The surface covered by this nanobody spanned β-strands of the target, the loops beside them and part of a helix, mixing hydrophobic side chains with exposed backbone. The target was a DUF1488 domain-containing protein from Caballeronia.

Target sequence: MTFCQIMTSKPEINANISADSASVSFIALSRNNAIQCIITRKALEQCFWVPAGASDARLLKALLDGYERISARAHRKFLAHPASSIRLDVIDFAS

Starting nanobody: DVQLVESGGGLVQPGGSLRLSCAASGRTSSIKLTGWFRQAPGKEREFVVAIFWNGLTSDAVSLEGRFTISRDNAKNTVYLQINSLRPEDTAVYYCASKVRLPVYFSLDEDTFDYWGQGTLVTVSS

Co-folded model of the target and the binder:
Amino acid sequence: MTFCQIMTSKPEINANISADSASVSFIALSRNNAIQCIITRKALEQCFWVPAGASDARLLKALLDGYERISARAHRKFLAHPASSIRLDVIDFAS
Amino acid sequence: DVQLVESGGGLVQPGGSLRLSCAASGRTSSIKLTGWFRQAPGKEREFVVAIFWNGLTSDAVSLEGRFTISRDNAKNTVYLQINSLRPEDTAVYYCASKVRLPVYFSLDEDTFDYWGQGTLVTVSS
Repeated sequence: MTFCQIMTSKPEINANISADSASVSFIALSRNNAIQCIITRKALEQCFWVPAGASDARLLKALLDGYERISARAHRKFLAHPASSIRLDVIDFAS
Repeated sequence: DVQLVESGGGLVQPGGSLRLSCAASGRTSSIKLTGWFRQAPGKEREFVVAIFWNGLTSDAVSLEGRFTISRDNAKNTVYLQINSLRPEDTAVYYCASKVRLPVYFSLDEDTFDYWGQGTLVTVSS
């Protein structure tokens, strides 16, 4: 049943946090289409309930918890402006 | 060129675990992504999980996290750990690689550049 699958499943991801901890690299997967992405720490802090200065583990948890919304935004951003890289910042989740 | 050889398949009991290997040789530094596919008898080949050159992974949601991919760069080998095996996991398992990854790309099987010959996993009842 599709509703149960949507509510109970999340894709597993392994994300890389930058050396300065200012951004997180991940793959935004939708069906069999994928986008190589970066999301900033600021976006996670301001838009995904991460306290300022939170641990790397907390950043990763926020990415996983918000993965559907974050991935959808990445796909919309790419479709609107096909670019050589997709970087998600605070502006991408504002308004 | 890249050559891929799978190993580790065999007969296992339901609820068991199995670790498959995909050994790469040739121009292995060109590999950007290694993925696992499987094909059960009478079914289309389906994507299972992939690992990227930077260590990121992505998996098919329907597999409920029972499949874990990892890599040993010193051995140029990618592993697939399959846990809580079920009879429906019976399939030939293939590893495949891509040597190019644009920002937006597909995981459809026809977009992969190199393929192994497959290793059979049979889950008995």

Residues were numbered sequentially along each chain, not by an antibody scheme. All structures were predicted, and every verdict on binding was computed from their interfaces rather than measured.

At the start, the binder's CDR2 lay against target E12, A15, N16 and S25 to I27. Its CDR3 paired backbone to backbone with target N32, A34 and Q36, while its side chains reached target I35, F78, S84 and S85. Each variant was made from the best design so far, called the parent sequence, and compared with it.

L107N, in CDR3, was disfavored by the calculation. Binder L107 had formed a backbone hydrogen bond with target N32, whereas the variant could not be placed reliably on the target. Asparagine has the same backbone groups as leucine, so that contact did not explain the result.

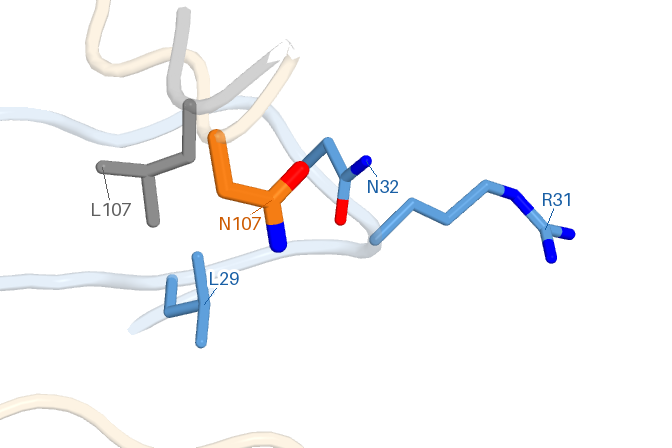
Binder change L107N near target L29, R31 and N32, with the old side chain in gray, the new one in orange and target residues in blue. In every panel, a dashed line is a polar contact in that particular model; only those that persist from model to model count as bonds in the text.

N54T in CDR2 and V103Y in CDR3 were together predicted to be deleterious. Binder N54 had made a backbone hydrogen bond to target N16, and binder V103 had paired with the backbone of target Q36 while resting against F78, S84 and S85. No dependable binding mode emerged for the variant. Tyrosine may have been too large for the valine's niche, but neither change could be blamed alone.

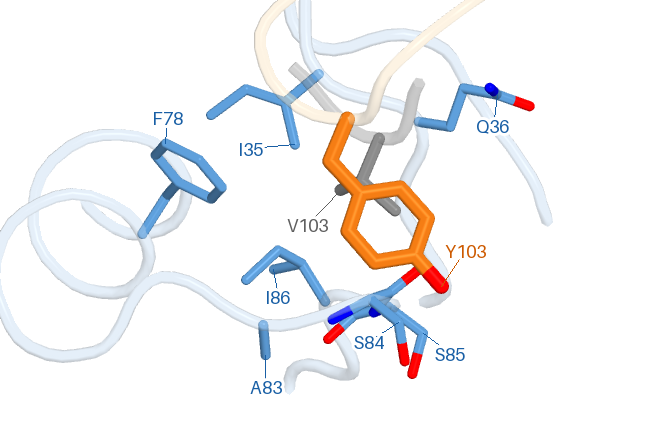
Binder change V103Y among target I35, Q36, F78 and A83 to I86.

The CDR2 change L56T was predicted to be neutral and was not kept. Leucine had lain across target A15, S25, F26 and I27, while the smaller, more polar threonine met target N14 instead. Binder N54 also lost its bond to target N16, and binder V103 its contact with target F78. The contacts left unclear why these losses cost so little.

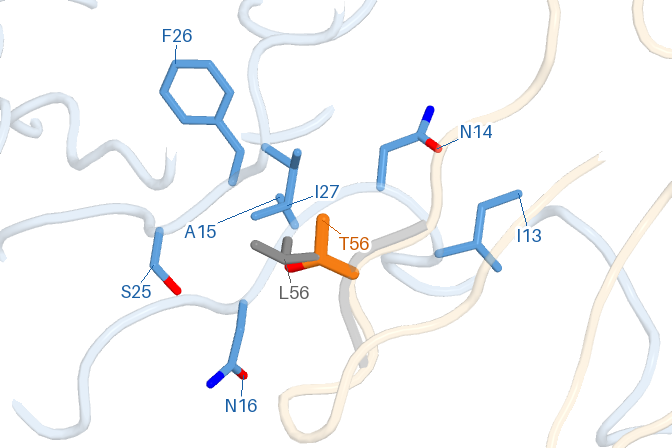
Binder change L56T beside target I13 to N16 and S25 to I27.

At the next position, T57Y was favored by the calculation and entered the parent sequence. Threonine had only grazed target E12 and N14, and tyrosine, in a shifted pose, only grazed target N16. Binder N54 gave up its bond to target N16, and binder L56 drew away from target A15 and S25. Nothing in these contacts accounted for the gain.

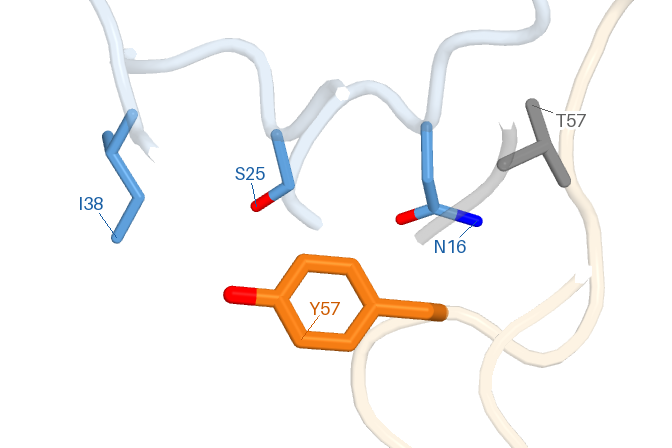
Binder change T57Y with target N16, S25 and I38.

V103N, in CDR3, was predicted to be strongly deleterious. In the parent sequence, valine paired with the backbone of target Q36 and sat against target S84 and S85, but with asparagine the complex could not be modelled with confidence. Valine is hydrophobic and its β-branching suits an extended backbone, so asparagine probably compromised both packing and pairing.

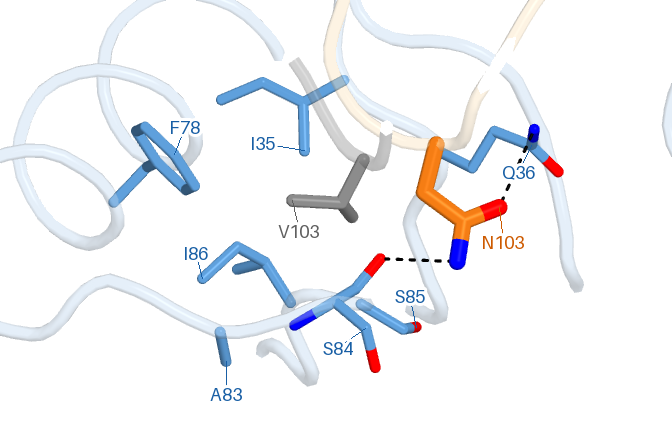
Binder change V103N facing target Q36, F78, S84 and S85.

The calculation disfavored Y57G in CDR2. The tyrosine had made only glancing contact with target N16, yet the glycine variant had no reliable placement. Since both threonine and tyrosine had supported a defined complex, glycine may have left the loop too flexible.

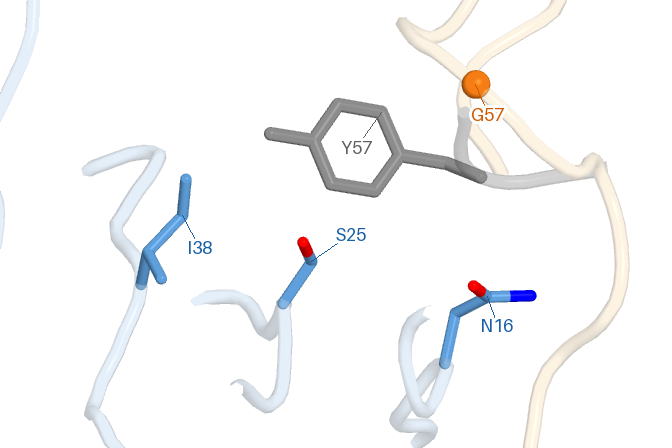
Binder change Y57G near target N16, S25 and I38.

Back in CDR3, V103L was predicted to be deleterious. Leucine preserved the backbone bond with target Q36 and the contact with S85, but no longer touched S84. Hydrophobicity alone thus seemed insufficient, and valine's compact, branched shape probably mattered too.

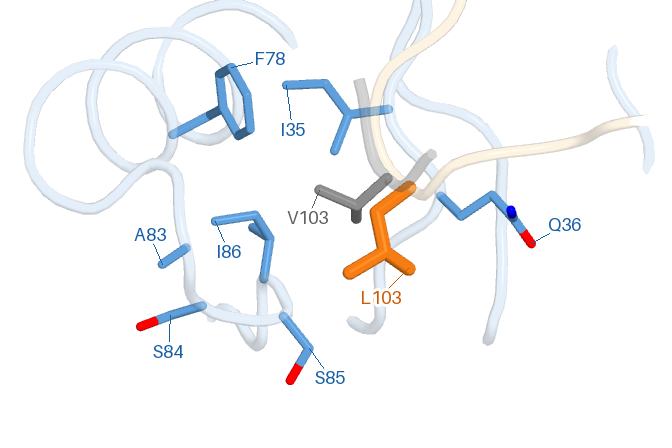
Binder change V103L alongside target Q36, F78, S84 and S85.

D59S, in CDR2, was predicted to be beneficial and was carried forward with T57Y. In the parent sequence, aspartate had scarcely reached target A15. Serine paired backbone to backbone with target E12 and also hydrogen-bonded to that backbone through its side chain. The binder shifted, gaining backbone hydrogen bonds from its N54 to target N16 and from its G55 to target N14, while its L56 returned to target A15. Aspartate had sat near the negatively charged E12 in the starting design, so removing the like charge plausibly let CDR2 settle along this loop.

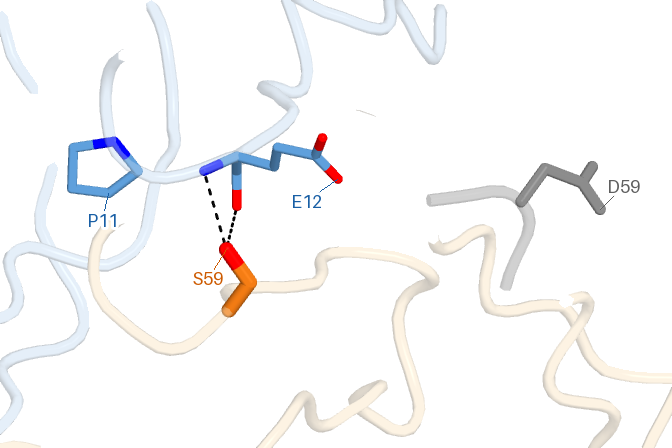
Binder change D59S next to target P11 and E12.

The CDR2 pair F52I and S58A was strongly favored by the calculation, and both changes joined the parent sequence. Isoleucine retained phenylalanine's contact with target I27 and added one with target Q36. Alanine lay against target I27 as serine had, and the bond from binder N54 to target N16 disappeared. A reshaped aliphatic surface without the serine hydroxyl may have suited the hydrophobic I27, although the share of each change remained unknown.

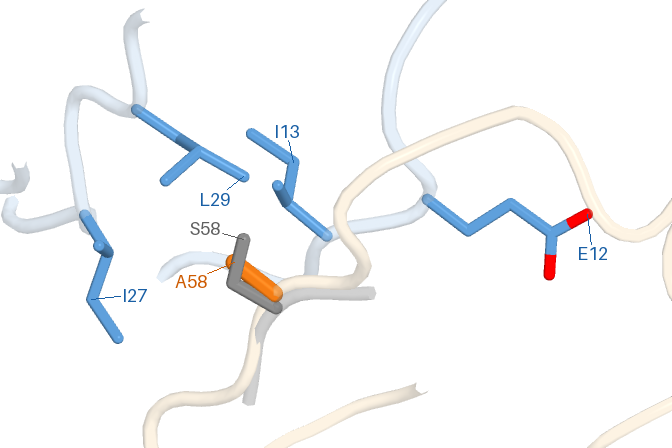
Binder change S58A with target E12, I13, I27 and L29.

Combining G55R with L56T, also in CDR2, was predicted to be highly deleterious. Binder G55 had made a backbone bond to target N14, and binder L56 had covered target N14 to A15, N16 and S25 to I27. Neither replacement held a consistent contact. As the pose moved, binder Y57 met target S25 but lost the packing on target E12 and I13 and the backbone bond to N14 that it had by then acquired. L56T alone had been neutral, which cast suspicion on the bulky arginine, but that was in an earlier parent sequence where leucine may have mattered less.

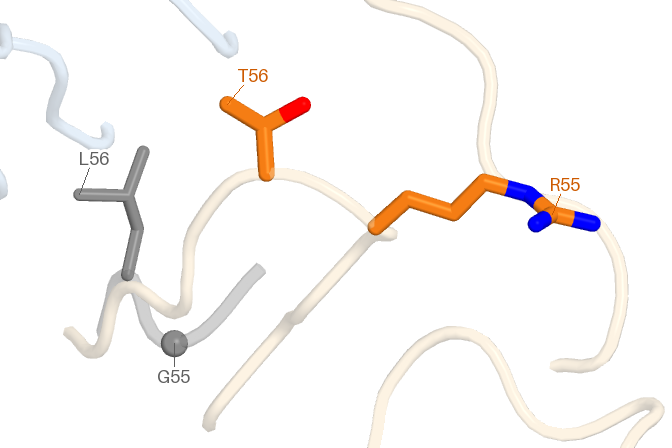
Close-up of the binder changes G55R and L56T.

In CDR3, F105M was strongly disfavored by the calculation. Like phenylalanine, methionine paired with the backbone of target A34 and touched A34 and Q36. However, target Q36 lost its hydrogen bonds with the backbone of binder L101 and P102 and its packing with binder V103, while binder L107 gained contact with target A34. The rigid aromatic ring may have organized the neighborhood of Q36 in a way that a flexible chain could not.

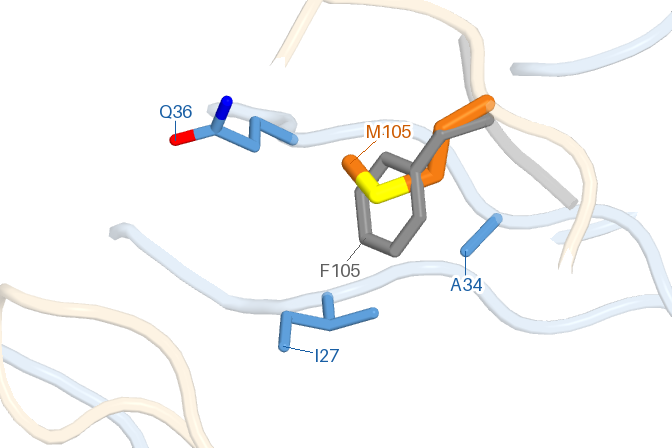
Binder change F105M beside target I27, A34 and Q36.

The neighboring change Y104H came out neutral in the prediction, leaving the parent sequence as it was. Histidine lost tyrosine's contact with target N33 but stayed against target I35 and F78, suggesting that this hydrophobic patch was the more important partner.

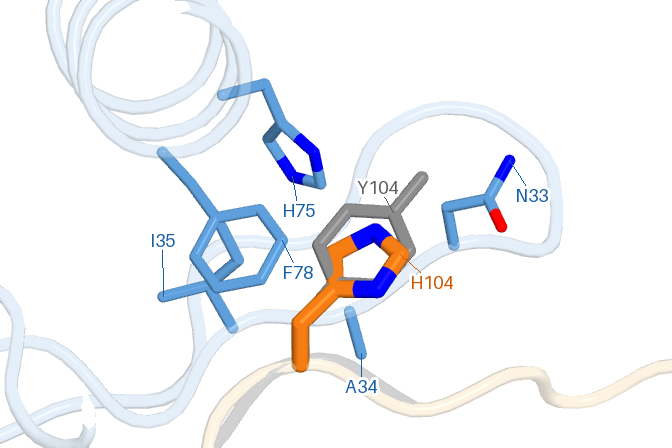
Binder change Y104H among target N33, I35, H75 and F78.

S59T, in CDR2, was neither favored nor disfavored by the calculation, so serine stayed. Threonine reproduced serine's hydrogen bonds to the backbone of target E12 and added some packing on that residue. A small, uncharged side chain with a hydroxyl appeared to be enough.

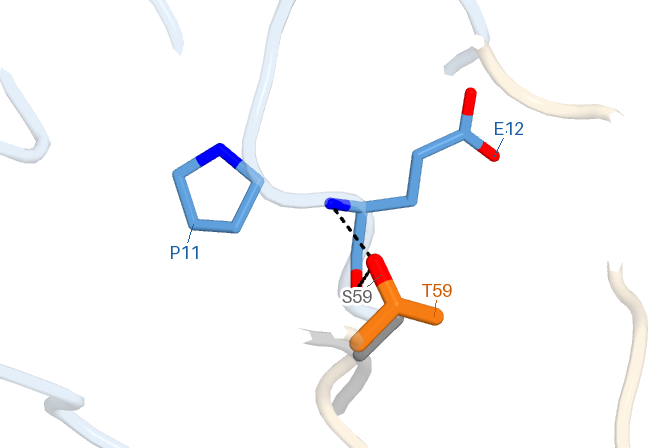
Binder change S59T near target P11 and E12.

For F105N in CDR3, the predicted effect was severely deleterious. Asparagine kept the backbone pairing and packing with target A34, added a hydrogen bond to that backbone, and touched target F78 in place of Q36. Contacts also formed between binder N54 and target Q36, binder A58 and target I13, and binder L107 and target N33. Meanwhile binder L56 left target N16, and binder L101 lost its bond and packing with target Q36. As with methionine, removing the ring seemed to disturb how CDR3 held Q36, and new contacts did not compensate.

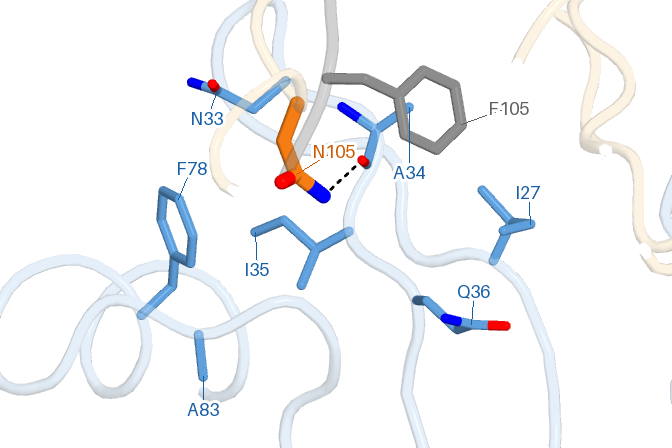
Binder change F105N with target I27, A34, Q36 and F78.

Y104L, in the same loop, was predicted to be neutral and was not adopted. Leucine, like histidine, gave up target N33 while remaining on target I35 and F78. Covering that patch apparently did not require an aromatic ring.

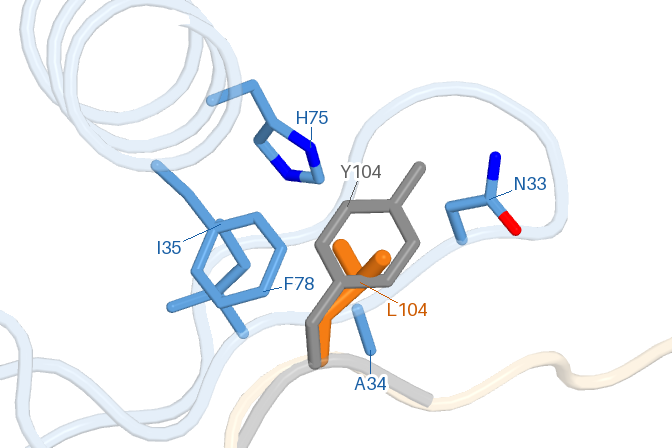
Binder change Y104L facing target N33, I35, H75 and F78.

S106F, further along CDR3, was disfavored by the calculation. Serine had just brushed target N32 and N33, whereas phenylalanine pressed against N33. The added contact did not explain the setback, though a large hydrophobic ring may have been a poor match for this polar loop.

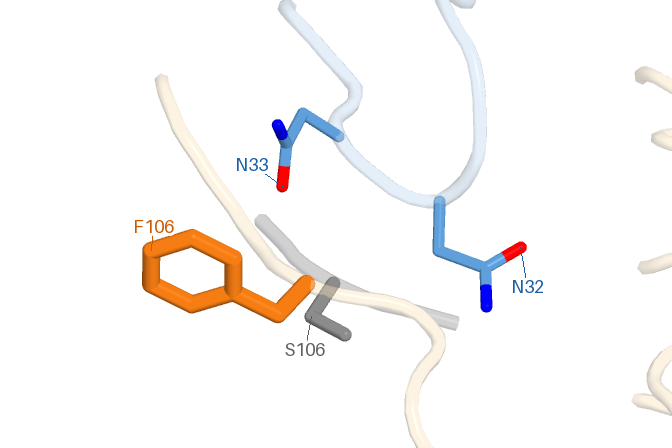
Binder change S106F next to target N32 and N33.

The best design overall carried F52I, T57Y, S58A and D59S. The calculation favored it strongly over the starting nanobody, and its interface was predicted with confidence.

Final sequence: DVQLVESGGGLVQPGGSLRLSCAASGRTSSIKLTGWFRQAPGKEREFVVAIIWNGLYASAVSLEGRFTISRDNAKNTVYLQINSLRPEDTAVYYCASKVRLPVYFSLDEDTFDYWGQGTLVTVSS

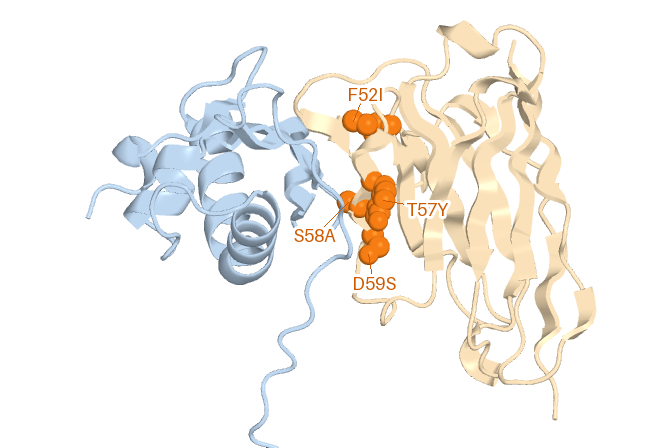
The whole final complex, with the target in pale blue, the binder in pale orange and the side chains that differ from the start as orange spheres.

For this target, the predictions favored a binder that followed exposed backbone with both CDR2 and CDR3. In CDR2, that meant a small, uncharged hydroxyl residue at binder position 59 against the backbone of target E12, and tyrosine at 57 along target E12 to N14. Binder I52 and A58 were favored as a pair over target I27, with binder G55 and L56 retained beside target N14.

In CDR3, the predictions favored backbone pairing with target N32, A34 and Q36, supported by a compact valine at binder position 103 and phenylalanine at 105. Binder position 104 was more permissive, accepting tyrosine, histidine or leucine over target I35 and F78. On the binder, the calculation argued against a negative charge at 59, glycine at 57, G55R combined with L56T, larger or polar residues at 103, loss of the ring at 105, phenylalanine at 106 and asparagine at 107.